The starting design was a 69-residue minibinder that laid two helices and a trailing loop against a largely hydrophobic surface of methylmalonyl-CoA epimerase. All structures and binding outcomes described here came from computational prediction, not measurement.

Target sequence: MKIVKIDHIGIAVRALDEIDPALRELLAASGVPHEEVVEDQGVKTTSYRAGESGLEFLETLDEENGPVAKYLAKRGPGLHHVCLRVDDLEETLAHLKERGVQLIDEKPRLGAGGCRIAFIHPRSAGGILIELSAPAS

Starting binder sequence: SKDTKRLAKLIKKAKSNVSITIIFLIFLEFLVEKAKKGEKMSKEDKKLEIAIDKKLKEYKIPFSFSMFQ

Computed backbone of the complex, before any changes:
Amino acid sequence: MKIVKIDHIGIAVRALDEIDPALRELLAASGVPHEEVVEDQGVKTTSYRAGESGLEFLETLDEENGPVAKYLAKRGPGLHHVCLRVDDLEETLAHLKERGVQLIDEKPRLGAGGCRIAFIHPRSAGGILIELSAPAS
Amino acid sequence: SKDTKRLAKLIKKAKSNVSITIIFLIFLEFLVEKAKKGEKMSKEDKKLEIAIDKKLKEYKIPFSFSMFQ
Repeated sequence: MKIVKIDHIGIAVRALDEIDPALRELLAASGVPHEEVVEDQGVKTTSYRAGESGLEFLETLDEENGPVAKYLAKRGPGLHHVCLRVDDLEETLAHLKERGVQLIDEKPRLGAGGCRIAFIHPRSAGGILIELSAPAS
Repeated sequence: SKDTKRLAKLIKKAKSNVSITIIFLIFLEFLVEKAKKGEKMSKEDKKLEIAIDKKLKEYKIPFSFSMFQ
């Protein structure tokens, strides 16, 4: 099994101005970020490219409810989730299961764009939600 | 490189999970691009890799560069 790339990393922040301006400048050199509001989660996302990976900043629009608000209240700003592209999802899951890693998904399920995905339980990943992805078979 | 020197300064002063994670991803992508070109890590690159790994461990961020080799 092999991690091919980081597809993207999600970082919870209280506000984008929390990010070091020099780091924001480095990110912006890759282009204009994509902004999106995910209303059912109460989240605004701002996504930058970093080479072939994405860096997604998550701001909560609802300070009391929702997954980002809960993350910020418990842990403060920081790494919320990561999506890793792997070369063989079934092999990767079998390997992780053999080593005692807690899986949310023991078998692949369908993800966005027809890709196949599975989640690792945050308890086995330092409190971070890890998504594994592979292209459609 | 210019980006390596910038990141070396930034990681030295970084005091947050956010900054350290951003620096990690930017440098990882830089190393991936070098590998695609068949280029080896310079001494400067190796020094930065070590500095970032140390910060990742200190701030309990569950990444290391060895995961991506």

The binder's first helix rested on a target helix, with R6 against target L26 and L10 against target A22 and L23. Its second helix set V18, T21, I22 and L25 onto the target's strands, with I22 also reaching the target helix. Further along, binder E29 and K36 made polar contacts at the turn around target E52. In the binder's loop, P62, F63 and F68 covered more hydrophobic surface. Each step modified the best design so far, called the parent sequence.

The first step combined L10D and P62V, and predicted binding was greatly reduced. Binder L10 had sat against target A22 and L23, and P62 against target I128, but the variant could not be placed reliably on the target. A charge facing that nonpolar helix surface is a plausible cause, although the loss of the proline may also have mattered. Neither substitution was kept.

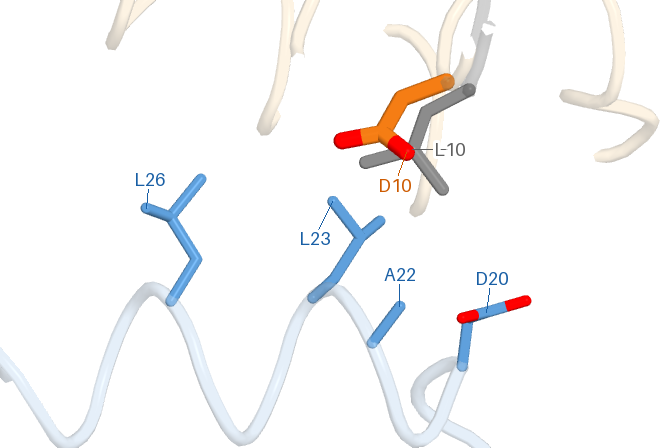
Binder L10D is shown with the old side chain in gray, the new one in orange, and target D20, A22, L23 and L26 in blue. Each close-up shows one of several predicted models, with close polar atoms joined by dashes; only those that persist from model to model count as bonds in the text.

T21Y, in the second helix, came out far behind the starting design in the prediction. Threonine had fitted against target I9 and I11, whereas tyrosine left no trustworthy binding arrangement. The ring was probably too bulky for a position so close to the target's strands.

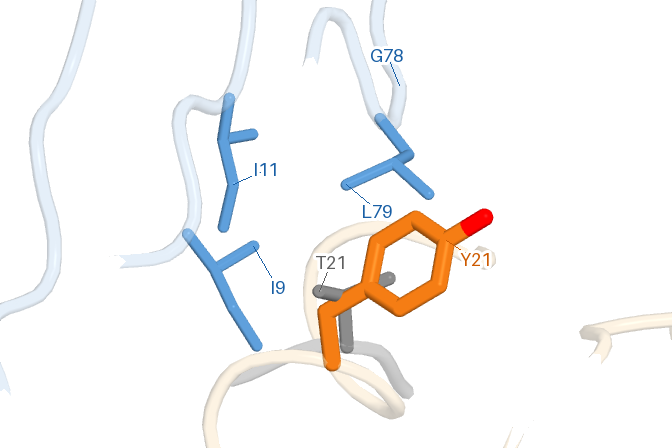
Binder T21Y is shown with target I9, I11, G78 and L79.

With L7I, predicted affinity decreased, and the starting design remained the parent sequence. This first-helix leucine had only grazed target L26, and isoleucine made no consistent contact. Binder L25 also lost target I6. Branching close to the backbone may have suited the helix less well, but these small contact changes do not settle the cause.

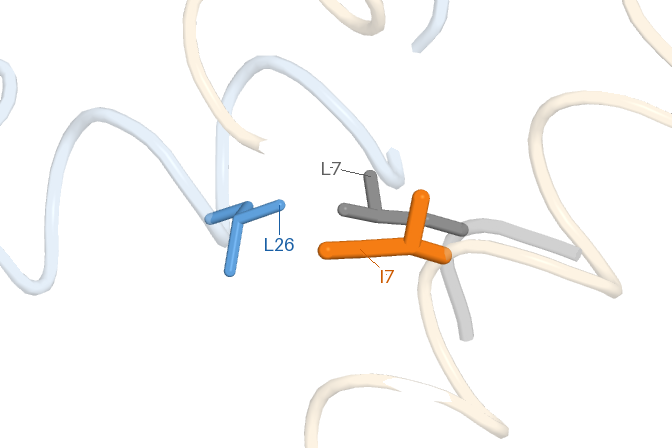
Binder L7I appears beside target L26.

The pair D3L and M67Q was predicted to boost binding, and both were carried forward. In the first helix, D3 had had no stable partner, while leucine brushed target L26. In the loop, glutamine gave up the methionine's faint contact with target I3. Binder P62 gained target L79, and binder L25 lost target I6. Leucine plausibly suited its nonpolar neighbor better than aspartate, though neither substitution was tested alone.

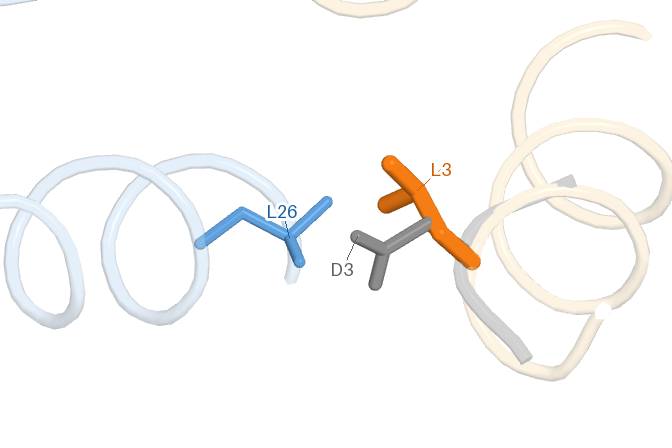
Binder D3L appears beside target L26.

Next came S19N, which improved predicted binding and joined the parent sequence. Near the start of the second helix, serine had scarcely reached target D20 and L23. Asparagine lay against both and hydrogen-bonded to the backbone of target E18 and D20. Binder L3 also settled onto target L26, and binder I22 onto target I19. The longer amide side chain probably anchored this end of the helix by reaching backbone groups that serine could not.

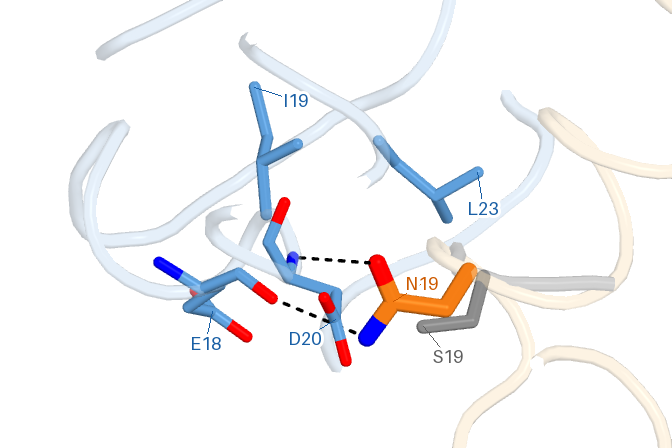
Binder S19N is shown with target E18, I19, D20 and L23.

L28P sharply decreased predicted affinity and was dropped. Leucine had made only glancing contact with target I6, and proline made none that persisted. Nearby, binder L25 and E29 no longer packed against target S53, and E29 lost its hydrogen bond to the target E52 backbone. Proline lacks the amide hydrogen that a helix needs, so it likely distorted the second helix and displaced these neighbors.

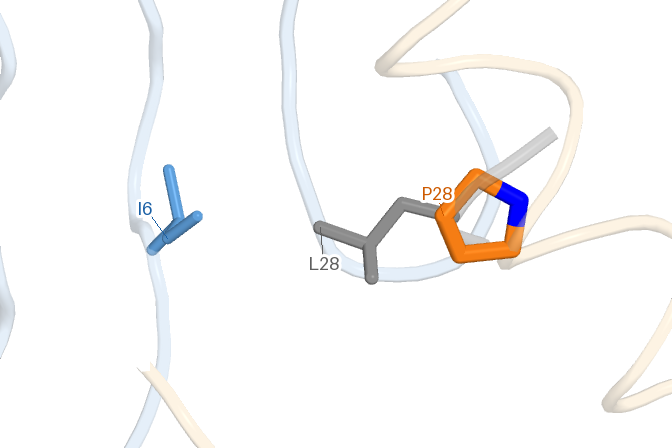
Binder L28P is drawn with target I6.

I22M came out behind in the prediction, so isoleucine stayed. At this central position, isoleucine had nestled among target I19, L23, L55 and F57. Methionine kept those partners and added target L27, but binder N19 lost its hydrogen bond to the target E18 backbone. The added reach apparently brought no net benefit, perhaps because it disturbed that anchor.

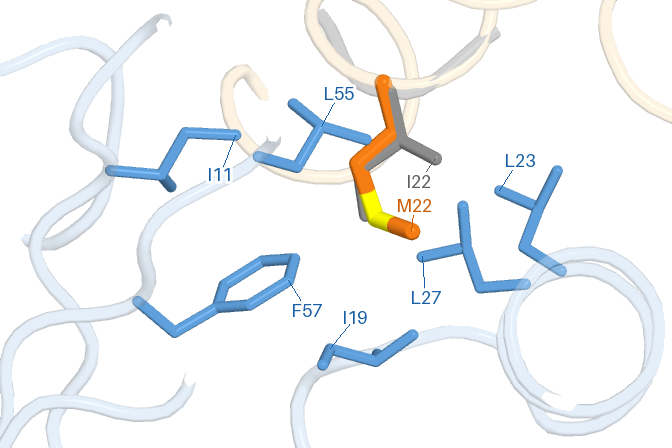
Binder I22M is shown among target I11, I19, L23, L27, L55 and F57.

E29N left predicted binding essentially unchanged and was not adopted. Glutamate had lain against target A50, G51 and S53, hydrogen-bonding to S53 and the E52 backbone. Asparagine preserved those bonds and added one to the target A50 backbone, while binder L25 and L28 gained contact with target I6. This suggests that hydrogen bonding mattered more at the turn than a negative charge.

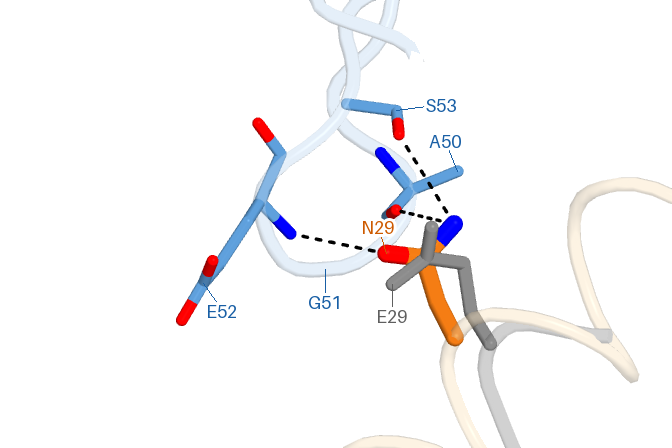
Binder E29N is shown with target A50, G51, E52 and S53.

E29R together with F68D was predicted to diminish binding, and the parent sequence stood. Arginine contacted target A50 and bonded to its backbone, but gave up the glutamate's contacts with G51, E52 and S53. Aspartate lost the phenylalanine's contact with target I6. Binder N17 lost a hydrogen bond to the target L79 backbone, and binder T21 and L25 parted from target I11 and A50, respectively. A poorer fit at the turn, a charge in the hydrophobic loop, or both could have been responsible.

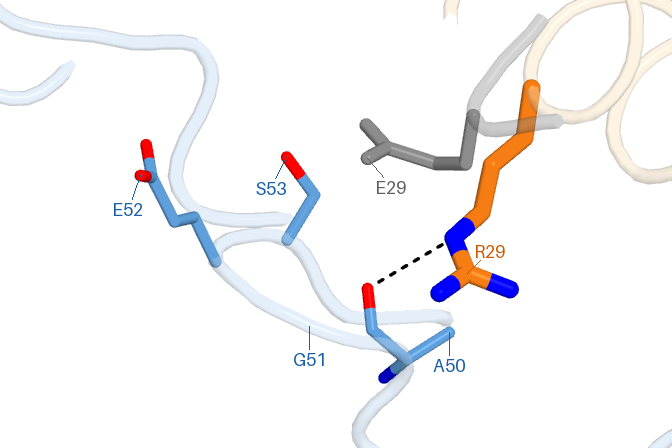
Binder E29R is shown with target A50, G51, E52 and S53.

R6K came out about level in the prediction, and arginine was retained. Both side chains leaned on target L26 from the first helix, as might be expected of positively charged residues with similar aliphatic stems.

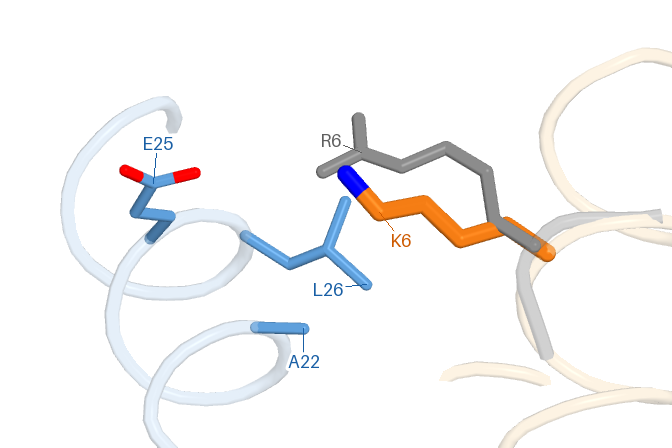
Binder R6K appears with target A22, E25 and L26.

With F63I, predicted affinity increased, giving a new parent sequence. The loop phenylalanine had spanned target I9, L79 and V82. Isoleucine kept only L79, but binder I61 now met that residue too. A smaller hydrophobic side chain may have let the loop settle more comfortably, even though it touched less of the target itself.

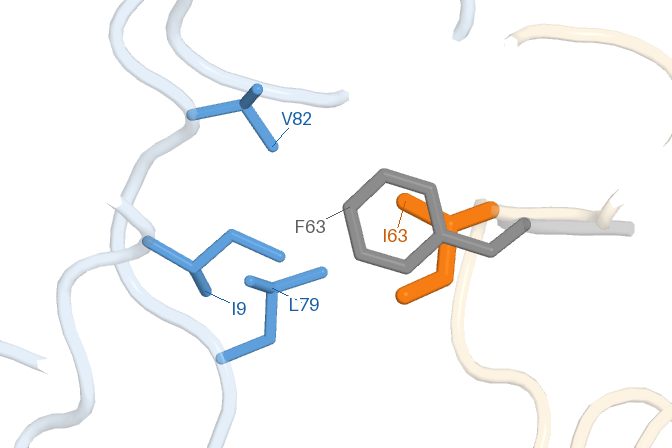
Binder F63I is drawn with target I9, L79 and V82.

L28H came out ahead in the prediction and was carried forward. Where leucine had only skimmed target I6, histidine rested against it. Binder L25 regained target I6 and binder F68 reached target L84, although binder E29 lost its hydrogen bond to target S53. The flat, partly polar ring may suit a position at the edge of the hydrophobic surface, and unlike proline it leaves helical hydrogen bonding possible.

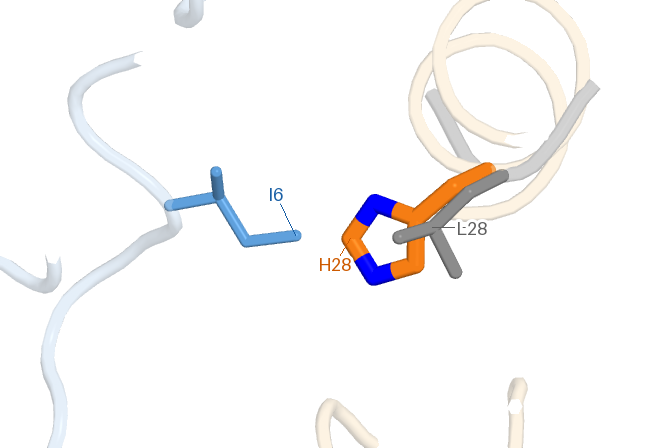
Binder L28H is drawn with target I6.

I22M was then tried on this updated parent sequence, and predicted binding was about the same, so isoleucine remained. Methionine again added target L27 to the existing contacts, and binder N19 again lost its bond to target E18. These contacts do not explain why the substitution was tolerated this time.

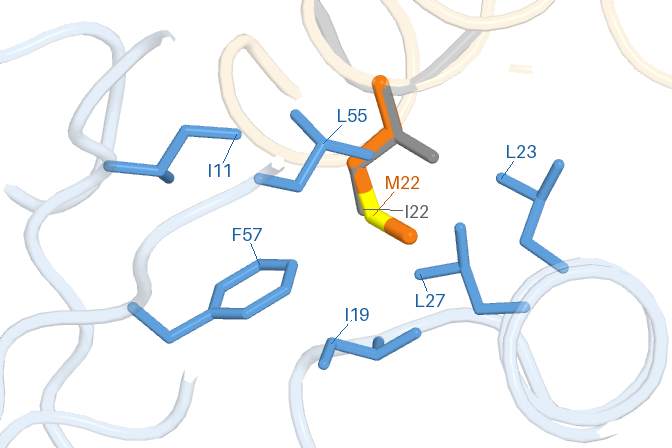
Binder I22M is shown among target I11, I19, L23, L27, L55 and F57.

I63V made little difference to predicted affinity and was not kept. Isoleucine had packed against target L79, while valine only brushed L79 and V82. Binder P62 picked up contact with target L79, so the loop may have compensated for the shorter side chain.

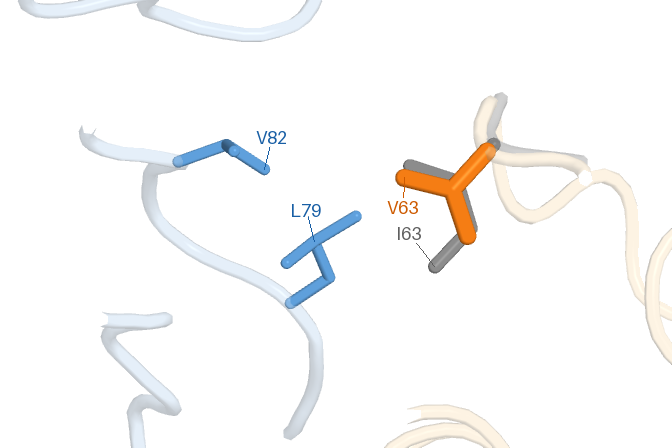
Binder I63V is drawn with target L79 and V82.

After R6T, predicted binding was roughly unchanged, and the parent sequence kept its arginine. That residue had by now formed a salt bridge with target E25 as well as resting on L26. Threonine lost the bridge and made only light contact with L26, suggesting that the ion pair contributed little.

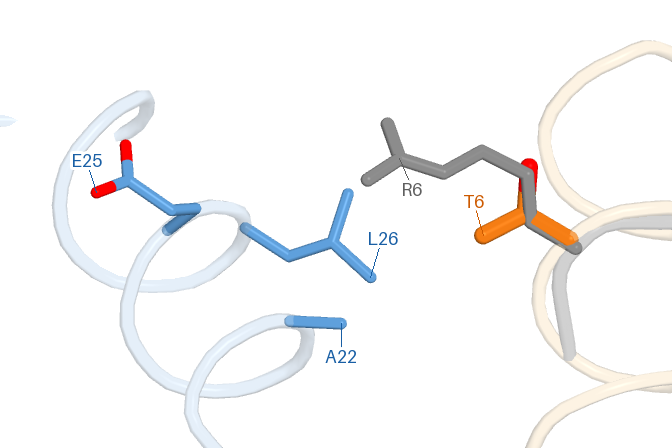
Binder R6T appears with target A22, E25 and L26.

T21I came out about even in the prediction and was not adopted. Threonine had contacted target I11 and L79, and isoleucine added I9 and G78. However, binder N17 lost target G78 and its hydrogen bond to the L79 backbone, while binder P62 replaced I63 against target L79. The gains and losses may have canceled, with room here for isoleucine but apparently not for tyrosine.

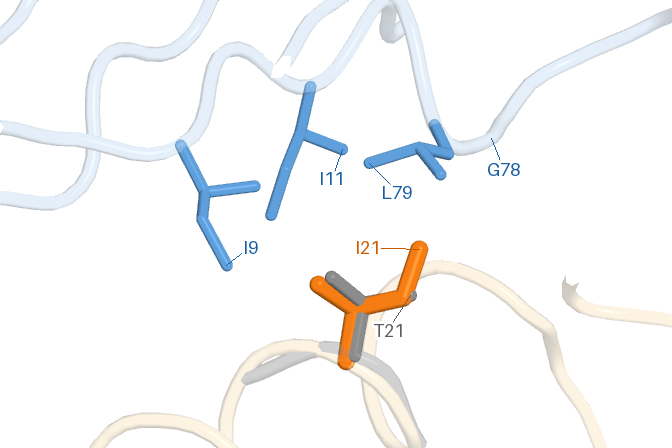
Binder T21I is shown with target I9, I11, G78 and L79.

The best design was therefore the one produced by the L28H step, carrying D3L, S19N, L28H, F63I and M67Q. It came out far ahead of the starting design in the prediction, with a confidently modeled interface.

Final binder sequence: SKLTKRLAKLIKKAKSNVNITIIFLIFHEFLVEKAKKGEKMSKEDKKLEIAIDKKLKEYKIPISFSQFQ

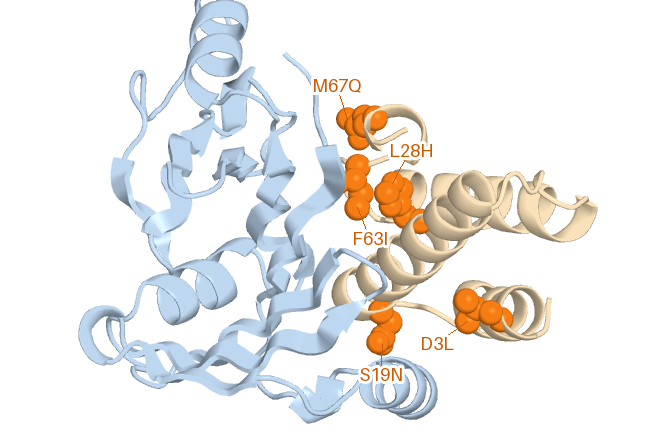
The whole final complex is shown with the target in pale blue, the binder in pale orange, and side chains that differ from the start as orange spheres.

Against this target, the predictions favored a hydrophobic helical face held by polar contacts at both ends. Binder V18, T21, I22 and L25 covered the target's strands, with threonine or isoleucine acceptable at 21 and no advantage to methionine at 22. Binder L3 and L10 lay against the target helix, while position 6 was tolerant. At the ends of the face, the predictions favored asparagine at binder position 19, bonding to the backbone of target E18 and D20, and glutamate or asparagine at 29, engaging the turn around target E52. They also preferred histidine at 28 against target I6, and a compact aliphatic residue at 63 near target L79.

The predictions disfavored a bulky aromatic at binder position 21, proline at 28 and isoleucine at 7. Aspartate at the hydrophobic positions 10 and 68, arginine at 29 and valine at 62 also warrant caution, although each was tested only alongside another substitution.